Designing a nanobody against a DUF4625 domain-containing protein

The target is a DUF4625 domain-containing protein from Crocinitomicaceae.

Target sequence: MKNIFMFATIALLSTSIVSCNKDKENPTIVVSTPENHTTFKWGEEVHVEATFTDDTELKSYKVFVGDADGNHNHDIGFMEEGTTTETSYEFHEHFMIPDSVASMAYIYFEVTDAEEKTTTEQVMIHFEE

Starting nanobody, numbered sequentially rather than by an antibody scheme: QVQLQESGGGLVQAGGSLRLSCAASGSVTSKDSMGWYRQAPGKQREFVAISYGDKLFYAGSVKGRFTISRDNAKNTVYLQMNSLEPEDTAVYYCNVLGGGRQYWGQGTQVTVSA

Structure prediction before any mutation:
Amino acid sequence: MKNIFMFATIALLSTSIVSCNKDKENPTIVVSTPENHTTFKWGEEVHVEATFTDDTELKSYKVFVGDADGNHNHDIGFMEEGTTTETSYEFHEHFMIPDSVASMAYIYFEVTDAEEKTTTEQVMIHFEE
Amino acid sequence: QVQLQESGGGLVQAGGSLRLSCAASGSVTSKDSMGWYRQAPGKQREFVAISYGDKLFYAGSVKGRFTISRDNAKNTVYLQMNSLEPEDTAVYYCNVLGGGRQYWGQGTQVTVSA
């Protein structure tokens, strides 16, 4: 009995399909560590922790260290890729800072959901002797 | 969305000074980082200076010669460049890192003649 009223309401809300662009939202990235603009010393270990979420389903992620233009830093060599079909994924990895002349780098987070929507985030880190 | 406009570039003799400005439009807060990068011909873009909250960061090659400052009321970052050398010749780009995303200006040319 109540189902008939719900079907009629759904038909009257056909304009909500236009307003339901939110059903195609991009995945979300929340970086808990490192904090943006944290300074590390050469030889220090960096912990990278983030939570990836999507309203429907995640697909893949990529987390790497690069320069301001997104070029991978091969001296640090950190690049982690994976797949997941969950709605929430806890990312936790680490890397060592080599002795180097670079003064800063970016940690890039790229997350793709099952609908091929991609979200990218960046955190800037600094290095000192 | 953030849009950035640099100004203040030009030609100067070695030993001279220039002051760069970058005005940001859109959603920039005092908790976003604003700063400067530069790219010389045939080289990769390199870090120059960043202002973030109370923190200032400088590349080693410009420390002591360049001073970054920020006017949060105007959403504007400045780069005072003193004791300029020919090696400082480059296109200088304004950069904002806000909400986990980078935004770039179109650049302003600085040329330092010997």
């Amino acid at each position: 009995m109540k189902n008939i009223f719900m079907f009629a309401t759904i038909a009257l809300l056909s304009t909500s399909i236009v307003s339901c662009n939110k059903d195609k939202e991009n995945p979300t990235i929340v970086v808990s560590t490192p904090e943006n603009h944290t300074t590390f010393k050469w030889g220090e270990e960096v912990h990278v922790e983030a939570t990836f979420t999507d309203d429907t389903e995640l697909k893949s992620y990529k987390v790497f260290v690069g320069d301001a233009d997104g070029n991978h830093n091969h001296d640090i060599g950190f690049m982690e890729e994976g797949t997941t079909t969950e709605t929430s994924y806890e990312f936790h990895e680490h890397f060592m800072i080599p002795d180097s002349v670079a003064s800063m780098a970016y940690i890039y987070f790229e997350v793709t959901d099952a609908e091929e929507k991609t979200t990218t985030e960046q955190v800037m880190i600094h290095f000192e002797e | 969305q953030v849009q950035l406009q640099e100004s203040g570039g030009g030609l100067v003799q070695a030993g001279g000074s220039l002051r760069l400005s970058c005005a940001a439009s859109g959603s920039v807060t005092s908790k976003d980082s604003m700063g400067w990068y530069r790219q010389a011909p045939g080289k990769q873009r390199e870090f120059v200076a960043i202002s973030y909250g109370d923190k200032l960061f400088y590349a080693g090659s410009v420390k002591g010669r360049f001073t970054i400052s920020r006017d949060n009321a105007k959403n504007t970052v400045y780069l005072q460049m003193n004791s300029l050398e020919p090696e400082d010749t480059a296109v200088y780009y304004c950069n904002v890192l806000g909400g986990g995303r980078q935004y770039w200006g179109q650049g302003t040319q600085v040329t330092v003649s010997a």

All structures and outcomes described here are computed predictions, not laboratory measurements.

Variant 1. The swap S33Y, in the binder's CDR1, is expected to reduce affinity sharply. In the starting design, S33 hydrogen-bonds to and rests against H37, a loop residue of the target. With tyrosine, no reliable binding pose emerges, perhaps because the ring needs more room than the site offers. The starting design remains the incumbent.

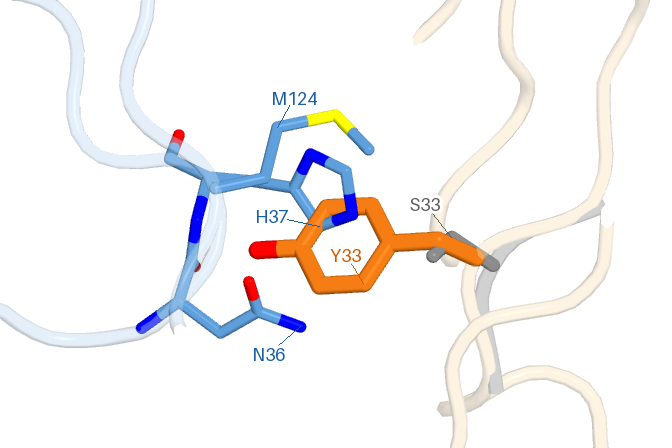
S33Y overlaid on the earlier design's pose near target N36, H37 and M124, with the old side chain gray, the new one orange and target residues blue. In every panel, a dashed line is a polar contact in that particular model; the description keeps to bonds found in a majority of the models.

Variant 2. S33N is combined with Y52P in CDR2, and the predicted effect is strongly negative. Both original residues touch target H37, and without them the complex cannot be modelled with confidence. Asparagine is larger than serine, while proline removes an aromatic ring and constrains the backbone. Either could be responsible, and neither is kept.

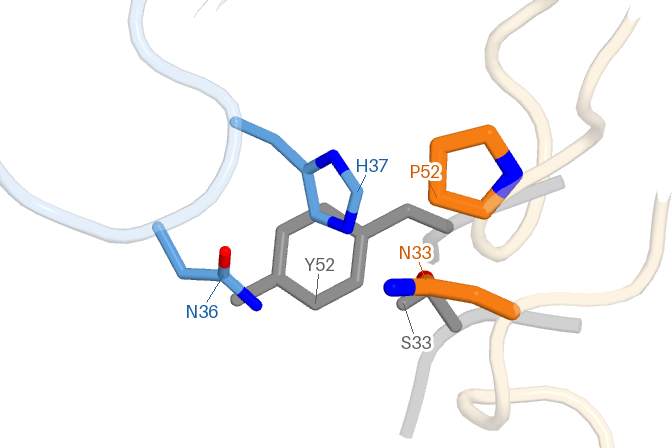
S33N and Y52P beside target N36 and H37.

Variant 3. With Y52N alone, the modelled interaction gets weaker. Asparagine still touches target H37, and binder I50 now reaches that histidine too. A small amide is probably a poor substitute for the broad face of a tyrosine ring, so Y52 stays.

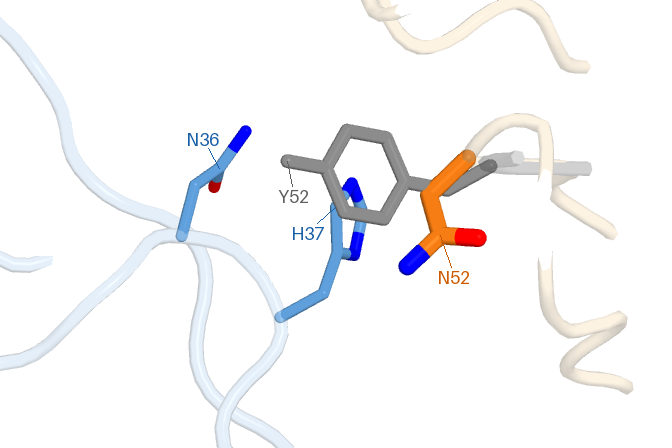
Y52N beside target N36 and H37.

Variant 4. G100D, in CDR3, leaves predicted affinity about the same. The backbone hydrogen bond to Q122, on a target strand, survives, but the new carboxylate lies near the like charge of target E121. Binder L97 gains contact with Q122, while binder Q102 loses its hydrogen bonds to Y108 and Q122. These changes may offset one another, and the incumbent stands.

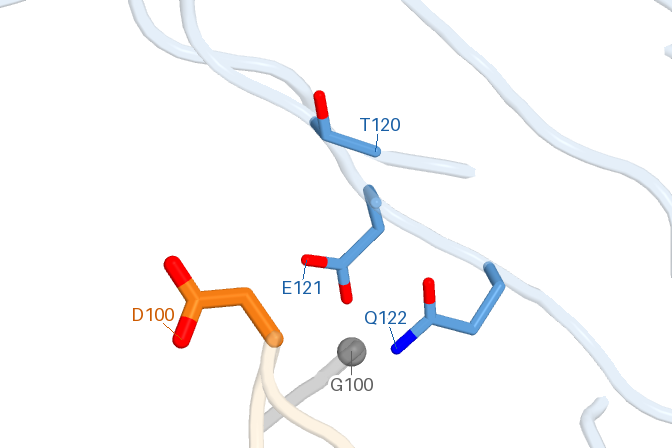
G100D beside target T120, E121 and Q122.

Variant 5. The calculation heavily disfavors Y52R. The tyrosine ring that lay against target H37 gives way to a flexible, positively charged chain, and no dependable pose is found. As with asparagine, losing the ring is a plausible cause. The swap is dropped.

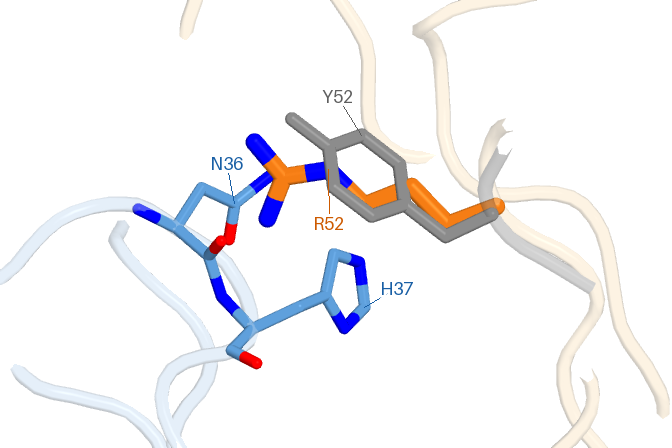
Y52R overlaid on the earlier design's pose near target N36 and H37.

Variant 6. I50F in CDR2 and G99D in CDR3 together give a predicted gain. I50 touches target M124, whereas F50 spans both M124 and H37, as suits a flat ring between a methionine and a histidine. Binder position 99 only grazes target E121, before and after. The contacts point toward F50, but the swaps are not tested separately, so the gain belongs to the pair. Both enter the new incumbent.

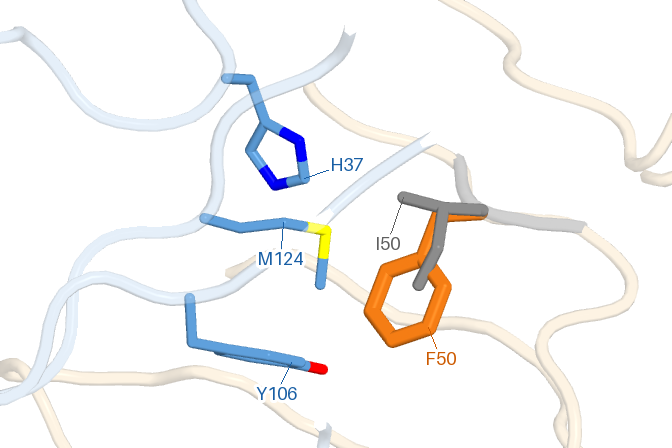
I50F among target H37, Y106 and M124.

Variant 7. For S33G, the predicted effect is neutral. Glycine gives up the hydrogen bond to target H37 and hardly touches it, while binder R45 adds close contact with target D69. The serine hydroxyl thus seems dispensable, and small size may matter more here, given the results with tyrosine and asparagine. The incumbent keeps S33.

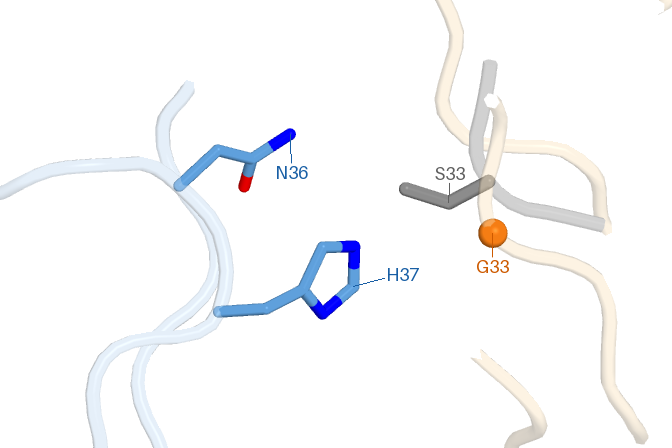
S33G beside target N36 and H37.

Variant 8. F50Y is expected to enhance affinity. The ring still lies against target H37 and M124, and the added hydroxyl forms no identified hydrogen bond. Elsewhere, binder Q102 loses some packing against target Q122. The contacts do not explain the improvement, but this variant becomes the incumbent.

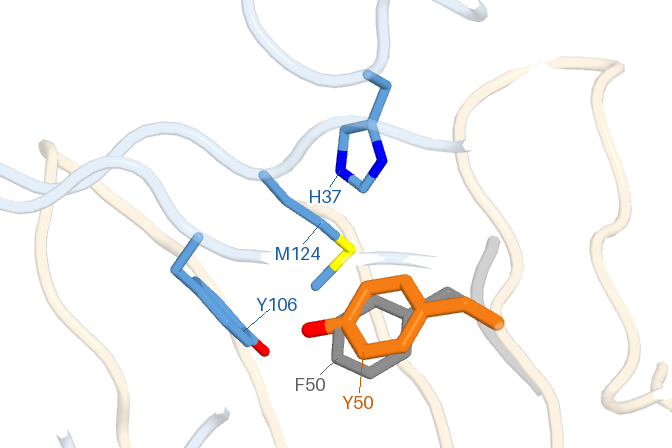
F50Y among target H37, Y106 and M124.

Variant 9. After L97F in CDR3, the modelled interaction is essentially unchanged. Leucine contacts target M124, while phenylalanine also reaches N36, Y106, Q122 and V123, and binder Q102 settles against target A68. Touching more residues does not necessarily improve predicted affinity. L97 is retained.

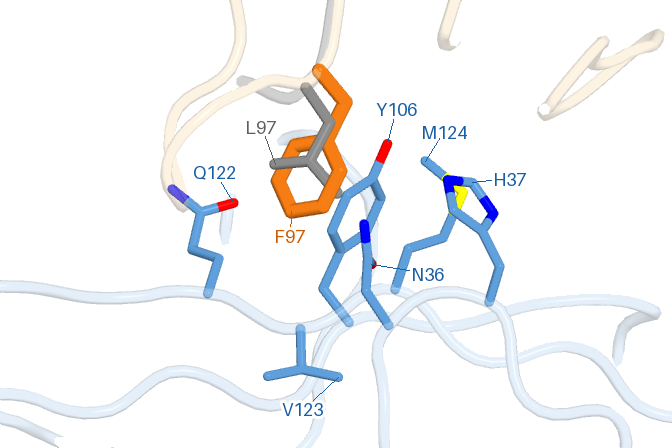
L97F among target N36, H37, Y106, Q122, V123 and M124.

Variant 10. Pairing Y52F with N95Y in CDR3 produces a large predicted loss. In the incumbent, Y52 rests on target H37 and N95 just brushes target Y106; the variant has no trustworthy pose. The missing hydroxyl at 52 or the added bulk at 95 could be the cause. Both swaps are discarded.

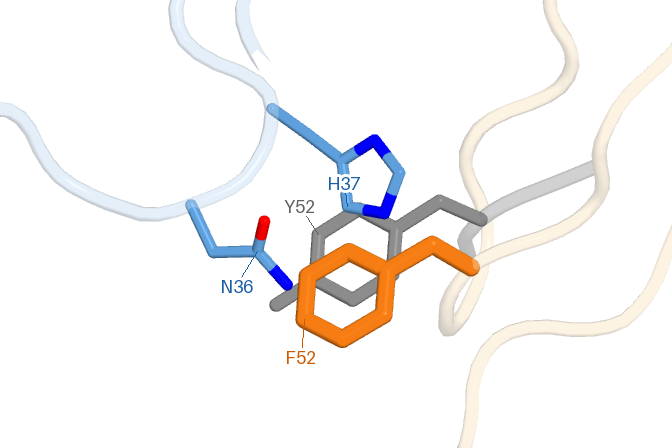
Y52F beside target N36 and H37.

Variant 11. Y52N returns, now alongside Y50 and D99, and is strongly disfavored by the calculation. Asparagine again maintains contact with target H37, so the contacts alone do not account for the size of the drop. The same result in two backgrounds suggests that tyrosine supplies packing that an amide cannot. The incumbent is unchanged.

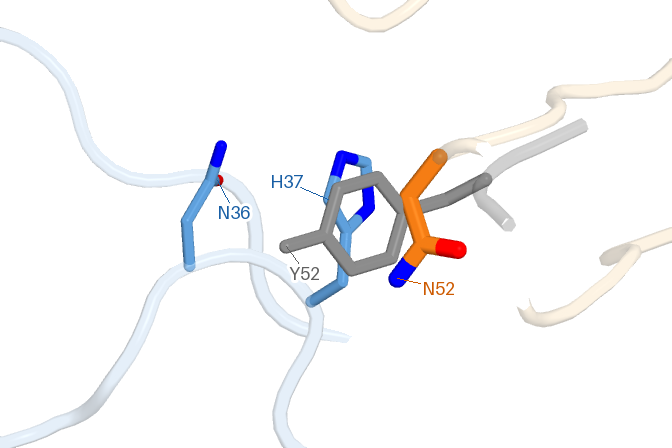
Y52N beside target N36 and H37.

Variant 12. The predicted effect of F57W, in CDR2, is positive. In the incumbent, F57 contacts only target H126. Tryptophan holds that contact, extends to H37 and hydrogen-bonds to T39 on a target strand. Its larger ring system and NH donor appear well matched to two histidines and a threonine. W57 is carried into the new incumbent.

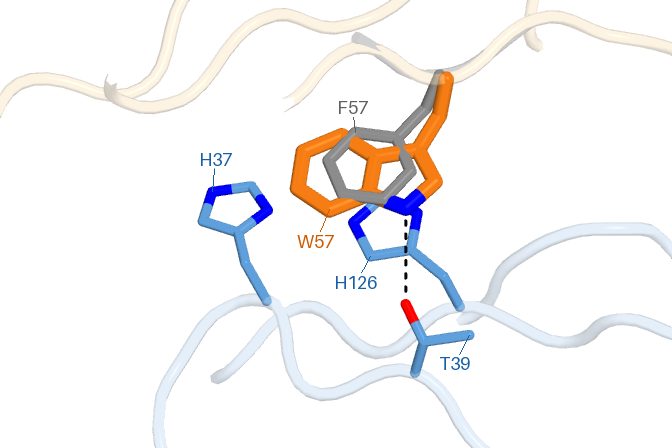
F57W among target H37, T39 and H126.

Variant 13. The reversal Y50F is expected to reduce affinity. Phenylalanine keeps the contact with target M124 but loses H37, and binder W57 no longer hydrogen-bonds to target T39. This agrees with variant 8 in favoring tyrosine, whose hydroxyl may help position the surrounding rings. Y50 remains.

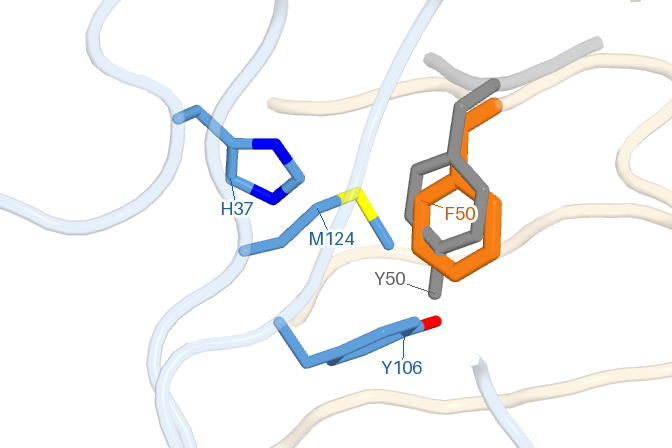
Y50F among target H37, Y106 and M124.

Variant 14. With Q102W in CDR3, the modelled interaction gets much weaker. Q102 hydrogen-bonds to the backbone of target A68 and to Y106, Y108 and Q122, and also leans on Y106. No convincing pose is obtained with tryptophan. A glutamine amide both donates and accepts hydrogen bonds, a role the bulky indole probably cannot fill. The swap is rejected.

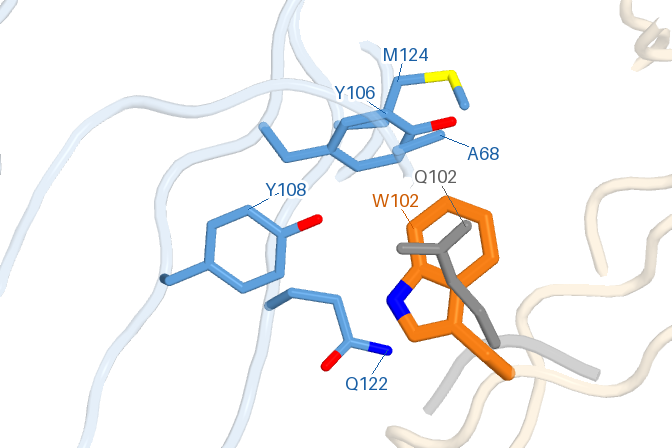
Q102W among target A68, Y106, Y108, Q122 and M124.

Variant 15. G100I brings a large predicted loss. The backbone hydrogen bond to target Q122 persists, isoleucine presses against target E121, and binder L97 gains contact with Q122. Since aspartate is tolerated in variant 4, simply having a side chain is unlikely to be the problem. A branched, nonpolar one may strain the loop or sit poorly against the charged glutamate. G100 stays.

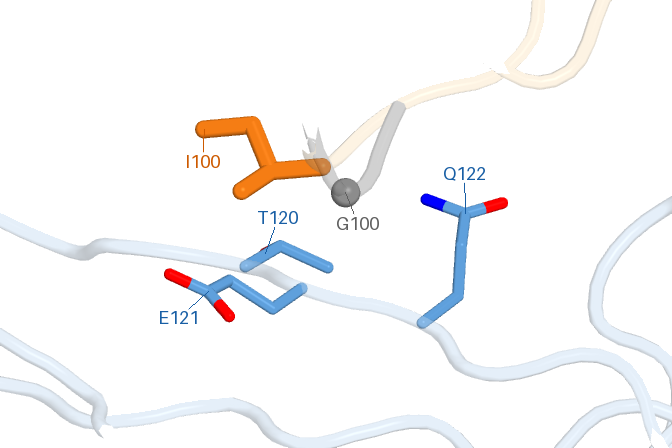
G100I beside target T120, E121 and Q122.

Variant 16. Y50R and Y52W together have a strongly negative predicted effect. R50 touches target M124 but no longer H37, while W52 still contacts H37. Binder Y37 loses its packing on target Y106, and binder W57 loses its hydrogen bond to T39. The aromatic cluster around H37 seems disturbed, though neither swap can be singled out. Neither is adopted.

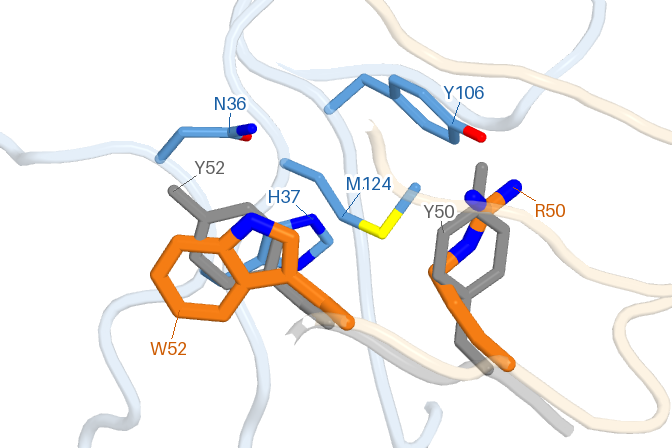
Y50R and Y52W among target N36, H37, Y106 and M124.

The best design overall is variant 12, which differs from the start by I50Y, F57W and G99D. Its predicted affinity is far higher than that of the starting design, and its interface is modelled with confidence.

Final sequence: QVQLQESGGGLVQAGGSLRLSCAASGSVTSKDSMGWYRQAPGKQREFVAYSYGDKLWYAGSVKGRFTISRDNAKNTVYLQMNSLEPEDTAVYYCNVLGDGRQYWGQGTQVTVSA

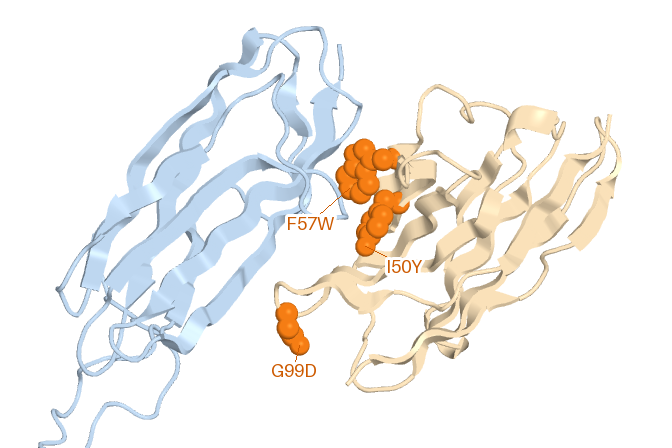
The whole final complex, with the target pale blue, the binder pale orange and the side chains that differ from the start as orange spheres.

For this target, the predictions favor aromatic binder residues gathered around target H37: tyrosine at 50, which also covers M124, tyrosine at 52, and tryptophan at 57, which also reaches H126 and hydrogen-bonds to T39. Binder position 33 does best when small, as serine or glycine.

In CDR3, the calculation favors keeping glutamine at 102 for its hydrogen bonds to target A68, Y106, Y108 and Q122. Glycine at 100 pairs with the Q122 backbone, and aspartate is tolerated in its place. Leucine and phenylalanine serve about equally at 97, against M124, while the separate value of D99 is unknown.

The binder's framework supplies the rest of the modelled interface, though it is never varied: Y37 meets target A68 and Y106, R45 forms a salt bridge with D69, F47 covers M104, and W104 rests on A68. The predictions argue against tyrosine at 33, asparagine or arginine at 52, removing the hydroxyl of Y50, isoleucine at 100 and tryptophan at 102.